The target is a co-chaperone DjlA N-terminal domain-containing protein from a Planctomycetaceae bacterium.

Target sequence: MDKQQTVDYLVNIYAVIAADGEVERSETRVFEVIAREIGAGFFERKKAIEAYKESQATATLTGRWSEKVRNLEDMLFAAYCSGSLAPDEKEIIVTQARVLGIEKEQLTVIKTEAKQRFDALR

Starting nanobody, numbered sequentially along the chain: QVQLQESGGGSVQAGGSLKLSCAASGRTVSSLYIGWFRQAPGQDREFVATITRGGGTIYADSVKGRFTISRDNAKNTGYLQMNSLKPEDTAVYYCAATEKRPYLPPGEIDYWGQGTQVTVSS

The predicted pose of the binder on its target:
């Protein structure tokens, strides 16, 4: 991913963890773990947080289909780390799945993978 | 350590079918994600399909409905059934295996096969 795609990726992660208006230390750690996995530095992380605070909306992610699917799994993972999958977080994630053309069956597989990843942390 | 060997590639007319096999040795694949990637000339490797340890499947949008990934843990083998083949499916197909989530960049995949050529003529 280029720098702008990386920022857009992280905007979507931050949108989930900030959905209720508060970002806890555990959610900040999840954001940073995901950012490191995709090769995002301090600048991309800071820019993503600023962009979300200005727009209060998810970003349109461009790039490979696999990167879009990965983004969706990371959104679900972050939602699990913030507690239960709250209605606001679920709405964000379902909307993103629709934008990506991901059908319910595939979304269920992705959700299961995110849940298993979350359970492995405990 | 896992070693992967693809087979079943070849030439076929558009609309035809091929079944790829990925035989694993050195370790059972039941604890791994199995996936298929492909690389056309002058392009990067792209995700095609994956099957999770629990049997859930995820496909790239370009192959959904035409390709079916499966696994036979008793034979330590993964499969990719490719139906309704199109000229744009022409590529070297690589089997992949990993303990990590399967949408990772190619450089983060644990095990690769050598590749098998699939050629679809119009």
């Amino acid at each position: 991913m280029d720098k702008q795609q990386t920022v857009d990726y992280l905007v979507n992660i931050y949108a989930v963890i900030a959905a209720d208006g508060e970002v806890e230390r555990s959610e900040t750690r999840v954001f940073e773990v995901i950012a490191r996995e995709i090769g995002a530095g301090f600048f991309e992380r800071k820019k993503a947080i600023e962009a979300y605070k200005e727009s209060q909306a998810t970003a349109t992610l461009t790039g490979r289909w696999s990167e879009k699917v990965r983004n969706l799994e990371d959104m679900l993972f972050a939602a699990y780390c913030s507690g239960s999958l709250a209605p606001d977080e679920k709405e964000i994630i379902v909307t993103q799945a629709r934008v990506l053309g991901i059908e319910k069956e595939q979304l269920t597989v992705i959700k299961t993978e995110a849940k298993q990843r979350f359970d492995a942390l405990r | 350590q896992v070693q992967l060997q693809e087979s079943g590639g070849g030439s076929v007319q558009a609309g035809g079918s091929l079944k790829l096999s990925c035989a694993a040795s050195g370790r059972t694949v039941s604890s791994l994600y199995i996936g298929w990637f492909r690389q056309a000339p002058g392009q990067d490797r792209e995700f095609v399909a994956t099957i999770t340890r629990g049997g859930g499947t995820i496909y790239a949008d370009s192959v959904k409905g035409r390709f079916t990934i499966s696994r036979d843990n008793a034979k330590n083998t993964g499969y990719l059934q490719m139906n309704s083949l199109k000229p744009e499916d022409t590529a070297v197909y690589y089997c992949a295996a990993t303990e990590k989530r399967p949408y990772l960049p190619p450089g983060e995949i644990d095990y690769w096969g050598q590749g098998t050529q699939v050629t679809v003529s119009s």

All structures here are models, and every effect on binding is predicted from them rather than measured.

## Positions 101 and 109

What do R101L and I109P do to the starting nanobody, our first template? Computed binding goes down sharply, and the mutant finds no reliable pose. Arg101, in CDR3, forms salt bridges with the target's Glu37, Glu73 and Asp74, which leucine cannot do. The binder's Ile109 has no lasting contact, but proline could distort the loop, so either mutation may be responsible.

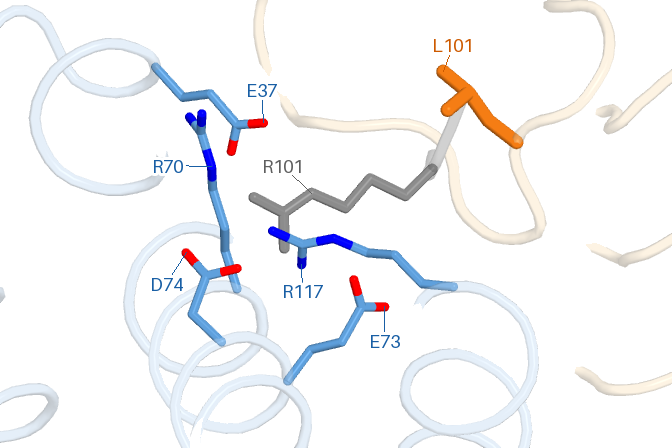
R101L laid onto the template's pose near target Glu37, Arg70, Glu73, Asp74 and Arg117, with the old side chain gray, the new one orange and the target's residues blue. In every panel, a dashed line is a polar contact in that particular model; a bond that most other predictions lack is treated as absent in the text.

## Positions 57 and 103

How do T57Q and Y103K fare? They are expected to reduce affinity greatly, with no dependable pose. Thr57 in CDR2 only grazes the target, whereas Tyr103 in CDR3 lies against target Val69 and Arg70 and hydrogen-bonds to Glu73. Lysine would replace that ring with a positive charge near Arg70, a plausible but untested cause.

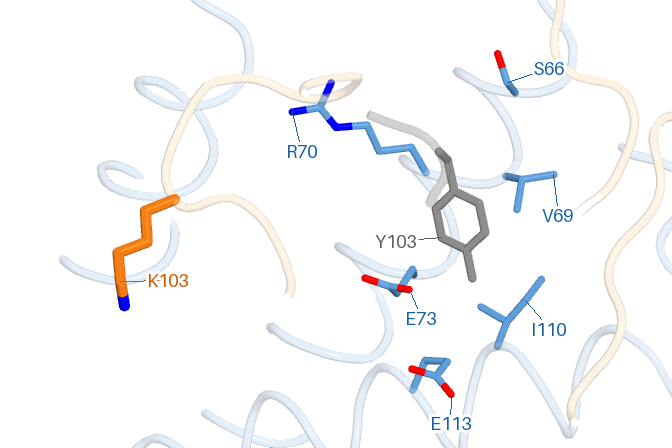
Y103K laid onto the template's pose, with target Val69, Arg70 and Glu73.

## Positions 33 and 56 to 58

What if Y33R, G56W, T57M and I58M come together? Computed binding goes far down, and the model cannot place the mutant with confidence. In the template, CDR1's Tyr33 hydrogen-bonds to target Glu113, and CDR2's Ile58 rests on target Trp65 and Val109. Both are replaced while a bulky ring arrives at 56, so we cannot single out a cause.

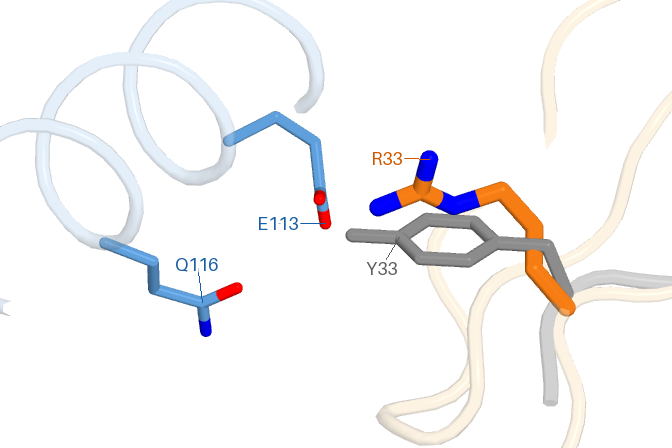
Y33R laid onto the template's pose, with target Glu113 and Gln116.

## Position 58

What happens with I58G alone? A large drop in affinity is expected, and no convincing pose emerges. Glycine removes the side chain covering the target's Trp65 and Val109, which suggests that this hydrophobic packing helps anchor the nanobody.

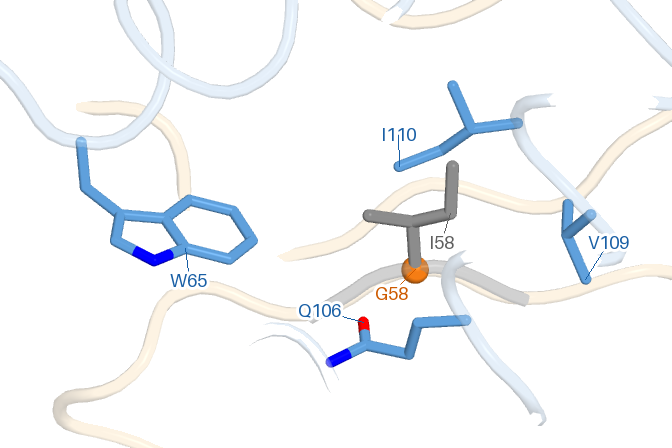
I58G laid onto the template's pose, with target Trp65, Val109 and Ile110.

## Positions 59 and 105

Where do Y59H and P105L take us? Computed binding goes up markedly, and this mutant becomes the template. His59 in CDR2 keeps tyrosine's backbone hydrogen bond to target Gln106. In CDR3, Pro105 only brushed target Arg70, while Leu105 packs against Glu67. The binder's Ile58 also gains contact with target Ile110, and its Ala60 with Trp65, though its Tyr103 stops packing against Arg70. A snugger fit may explain the gain, which belongs to the pair.

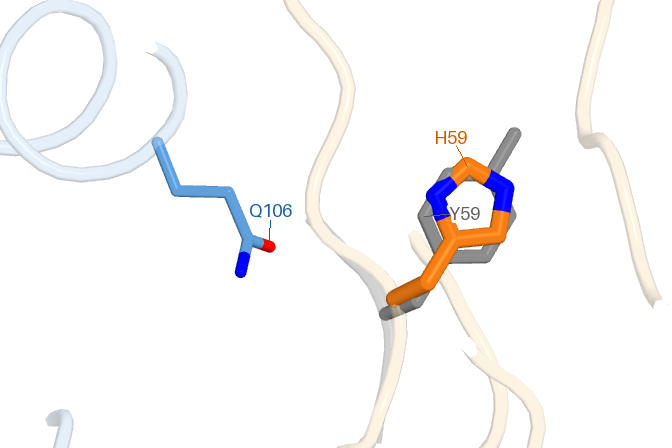
Y59H beside target Gln106.

## Position 101

How does the new template take R101Y? The mutation is expected to reduce affinity severely, leaving no trustworthy pose. Arg101 pairs with target Glu37 and Asp74 and leans on Arg117. Tyrosine would ease the repulsion from the target's Arg70 and Arg117, but that seems not to make up for losing arginine's charge and reach.

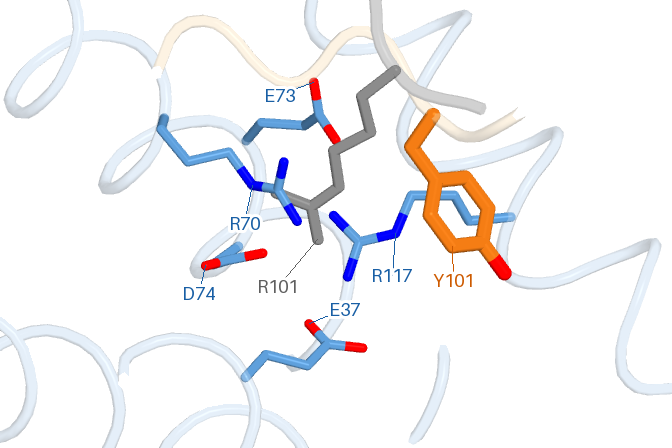
R101Y with target Glu37, Arg70, Glu73, Asp74 and Arg117.

## Positions 54, 98, 102 and 109

What comes of G54R, T98S, P102L and I109V? Together they are expected to enhance affinity, and all four enter the template. None of the old residues had a stable contact. Now CDR2's Arg54 lies against target Thr112, while CDR3's Leu102 packs against target Glu113 and makes a backbone hydrogen bond to Arg70. The binder's Ser98 and Val109 stay out of contact. The additions may outweigh the loss of Arg101's salt bridge to target Asp74 and Tyr103's hydrogen bond to target Glu73.

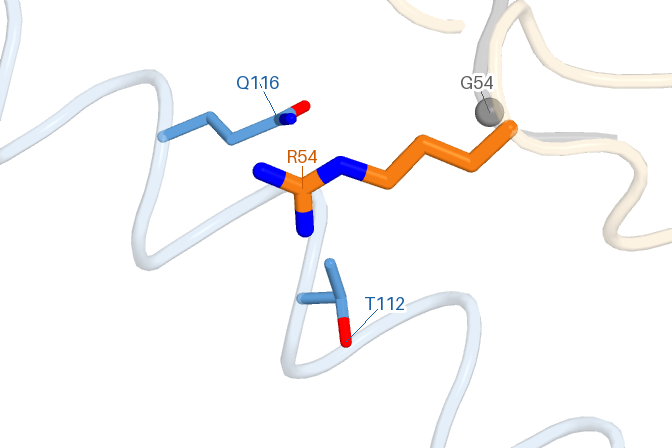
G54R with target Thr112 and Gln116.

## Positions 53 and 104

What about R53D with L104Q? Computed binding goes down, so the template stands. CDR3's Leu104 packs against target Val69 and Arg70, while polar glutamine only skims Ser66 and Arg70. In CDR2, Asp53 gives up arginine's faint contact with target Gln116. The binder's Tyr103 gains packing, but its Thr52 and Leu105 lose some. Poorer hydrophobic cover at 104 is one possible reason.

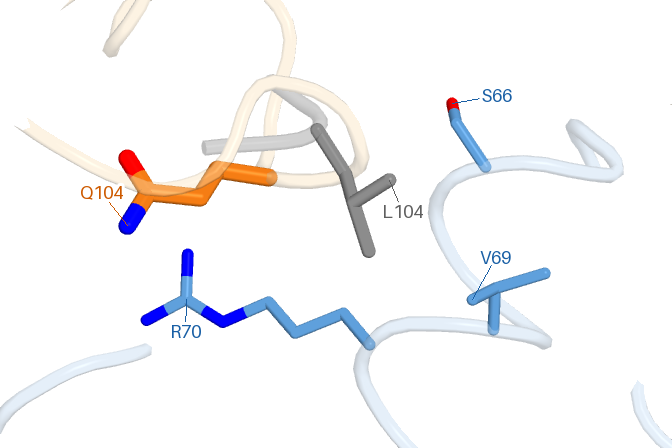
L104Q with target Ser66, Val69 and Arg70.

## Positions 59 and 104

Which way do H59Y and L104T move things? They are expected to reduce affinity. Tyr59 retains the backbone bond to target Gln106, and Thr104 trades leucine's packing for a hydrogen bond to target Arg70. The binder's Arg101 and Tyr103 gain packing, while its Leu102 and Leu105 lose some. Leucine again looks preferable at 104, though the reversion at 59 could contribute.

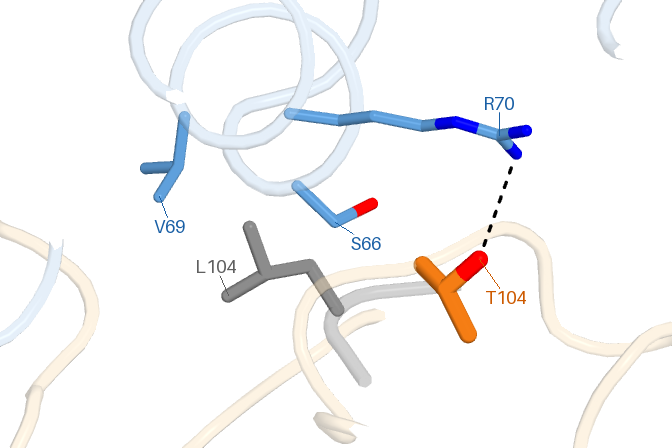
L104T with target Ser66, Val69 and Arg70.

## Position 56

What does G56K do by itself? Computed binding goes down steeply. Gly56 in CDR2 scarcely meets target Val109, and lysine packs against it, so the contacts do not explain the loss. Perhaps the loop needs a backbone shape that glycine adopts most easily.

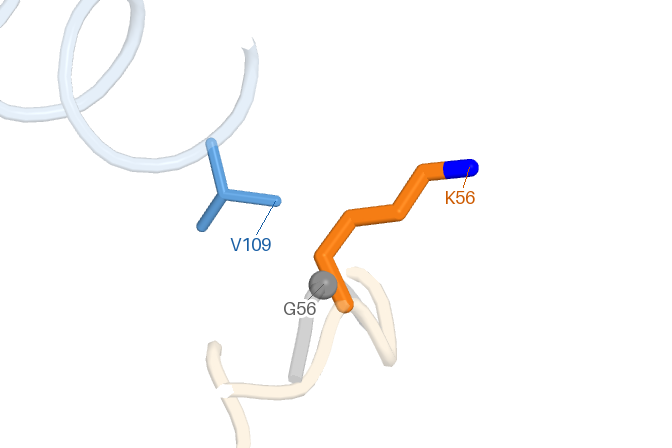
G56K beside target Val109.

## Position 58 again

And I58H? It is expected to reduce affinity substantially, and the pose becomes uncertain. Histidine offers bulk, but its flat, polar ring probably suits the target's Trp65 and Val109 poorly. Together with the glycine mutant, this points to a need for a well-fitting hydrophobic side chain.

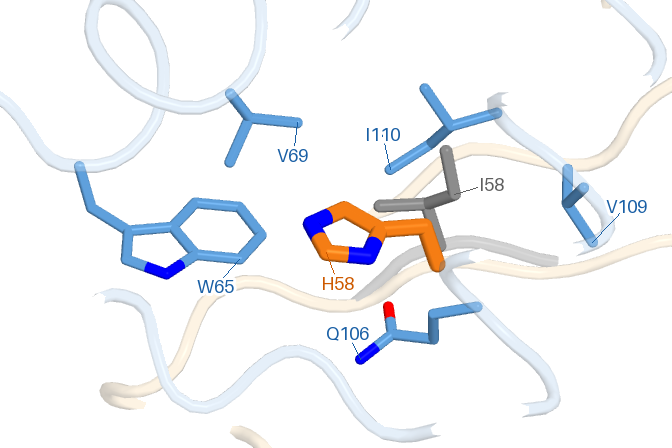
I58H laid onto the template's pose, with target Trp65, Val109 and Ile110.

## Positions 56 and 104

What follows from pairing G56T with L104T? Computed binding goes down a long way, with no reliable pose. The mutant gives up both Gly56 and the leucine covering target Val69 and Arg70. L104T was part of a milder loss earlier, which casts suspicion on G56T without proving it responsible.

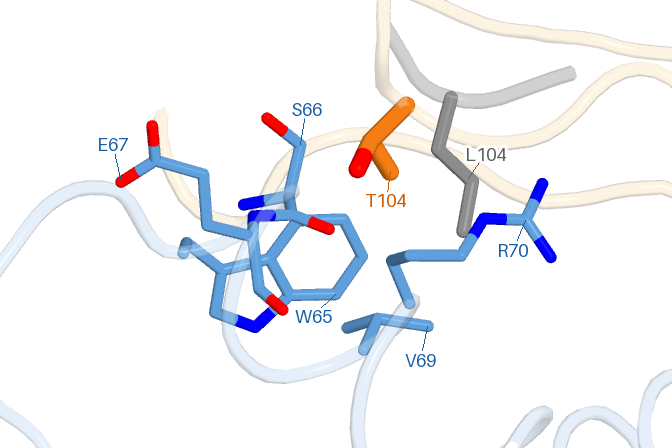
L104T laid onto the template's pose, with target Ser66, Val69 and Arg70.

## Positions 56 and 102

How do G56I and L102G compare with the template? Affinity is expected to be greatly reduced, and again no pose is convincing. Removing Leu102's side chain forfeits its packing against target Glu113 and may loosen the backbone that bonds to Arg70. Branched isoleucine at 56 could also strain CDR2.

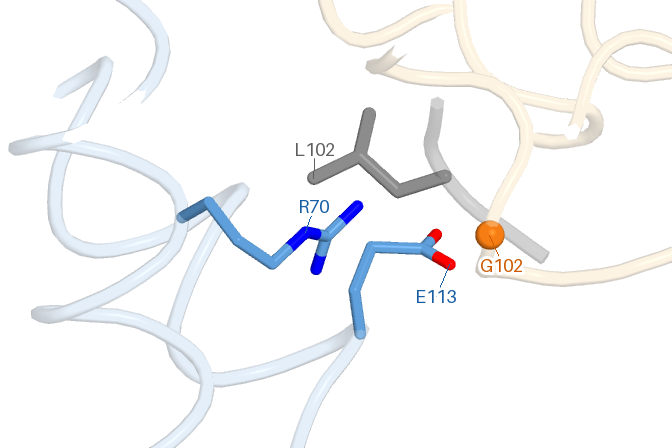
L102G laid onto the template's pose, with target Arg70 and Glu113.

## Positions 33 and 101

What is the effect of Y33F and R101F? Computed binding goes down heavily. Phe33 still lies against target Glu113 but lacks the hydroxyl that hydrogen-bonded to it. Phe101 loses arginine's salt bridge, here to target Glu73, and only brushes Arg70, Glu113 and Arg117. Either lost polar bond could account for the drop.

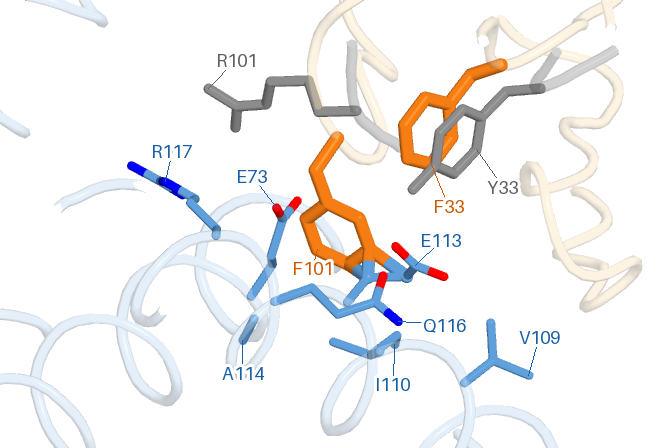
R101F and Y33F with target Glu73, Glu113 and Arg117.

## Position 103

What does Y103F do? It is expected to enhance affinity and joins the template. Both rings just graze target Arg70, so the contacts offer no explanation. The binder's Tyr103 had already lost its hydrogen bond to target Glu73, and shedding an unpaired hydroxyl may be favorable.

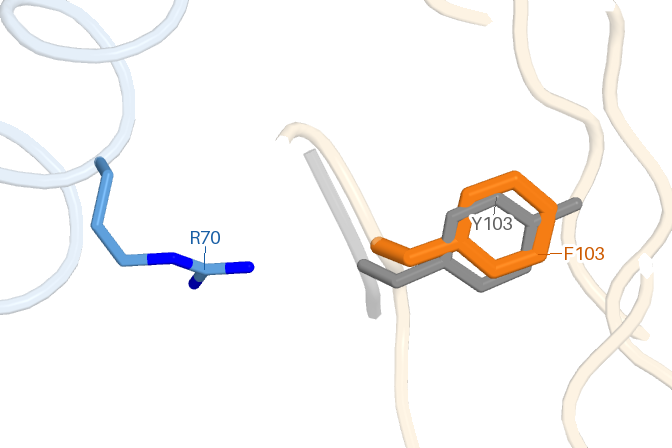
Y103F beside target Arg70.

## Positions 33, 54, 101 and 108

How does a mutant carrying Y33R, R54S, R101K and E108Y behave? Computed binding goes down sharply. Arg33 replaces tyrosine's hydrogen bond to target Glu113 with a salt bridge, and Lys101 gains one to target Glu37. Ser54, like arginine, only grazes target Thr112. CDR3's Glu108, however, had a salt bridge to target Arg70, and tyrosine merely packs there. That loss may matter, and the new charge pairs do not rescue the combination.

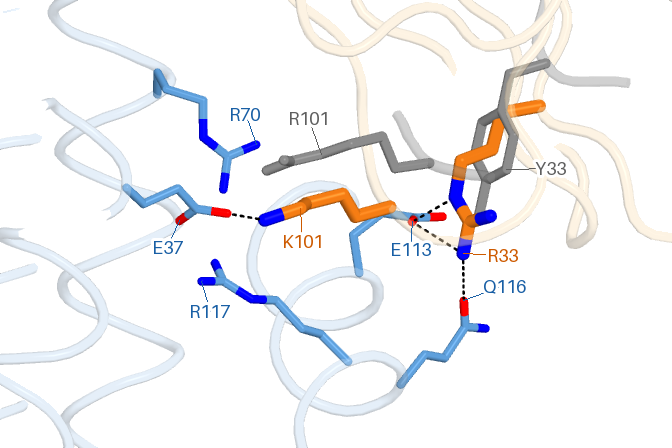
R101K and Y33R with target Glu37, Arg70, Glu113 and Arg117.

## Positions 52, 54, 59 and 108

What do T52Y, R54H, H59S and E108D bring? They are expected to reduce affinity strongly. Tyr52 extends threonine's packing from target Glu113 to Val109, His54 settles against target Thr112 and Gln116, and Asp108 keeps the salt bridge to target Arg70. The binder's Arg101 even regains salt bridges. Yet Ser59 loses the backbone bond to target Gln106, Lys64 its bond to target Gly101, and Leu102 its bond to target Arg70. The larger side chains may shift the nanobody out of register.

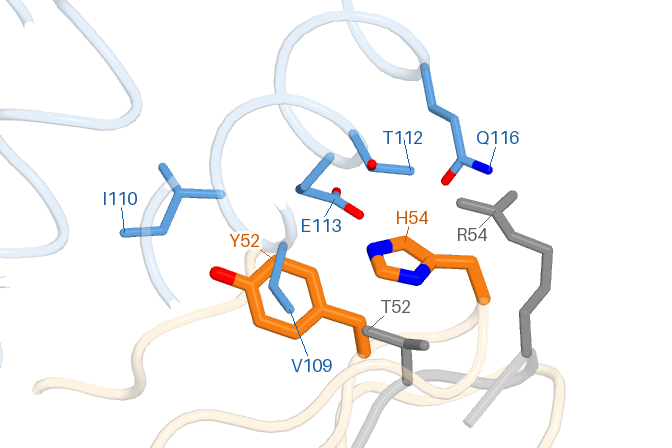
T52Y and R54H with target Val109, Thr112, Glu113 and Gln116.

## What the target wants

The best design carries G54R, Y59H, T98S, P102L, Y103F, P105L and I109V. Its modelled interface is confident, and its computed binding is far above that of the start.

Final sequence: QVQLQESGGGSVQAGGSLKLSCAASGRTVSSLYIGWFRQAPGQDREFVATITRRGGTIHADSVKGRFTISRDNAKNTGYLQMNSLKPEDTAVYYCAASEKRLFLLPGEVDYWGQGTQVTVSS

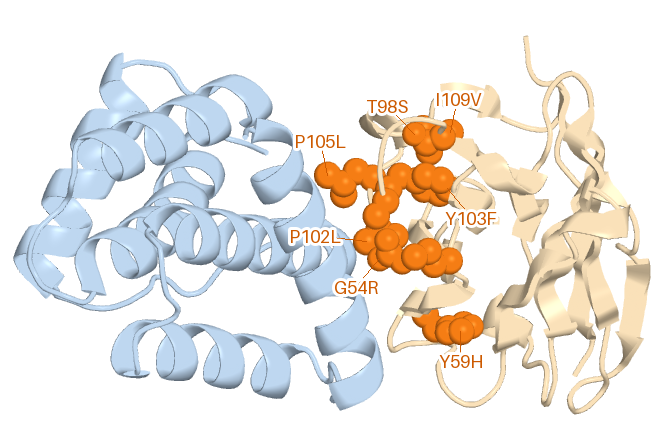
The final complex, with the target pale blue, the binder pale orange and the side chains that differ from the start as orange spheres.

The predictions favor hydrophobic cover on the target's helices. The binder's Ile58 sits on target Trp65, Val109 and Ile110, with framework Phe47, Ala60 and Asp61 also against Trp65. In CDR3, Leu104 and Leu105 cover the target's Ser66, Glu67, Val69 and Arg70, while Leu102 joins Thr52 against target Glu113. Phenylalanine is preferred at binder position 103 once the hydroxyl has no partner.

Polar contacts complete the fit. The binder's Tyr33 hydrogen-bonds to target Glu113, and backbone bonds link its His59, Leu102 and Leu104 to target Gln106, Arg70 and Ser66, respectively. Its Asp44, Lys64 and Glu108 pair with target Arg64, Glu103 and Arg70, in that order. Arginine remains favored at binder position 101, although the final model shows it only near like charges.

The predictions argue against replacing the binder's Gly56, Ile58 or Arg101 and, less directly, against losing Tyr33 or putting a polar side chain at 104. Extra contacts alone do not ensure better computed binding.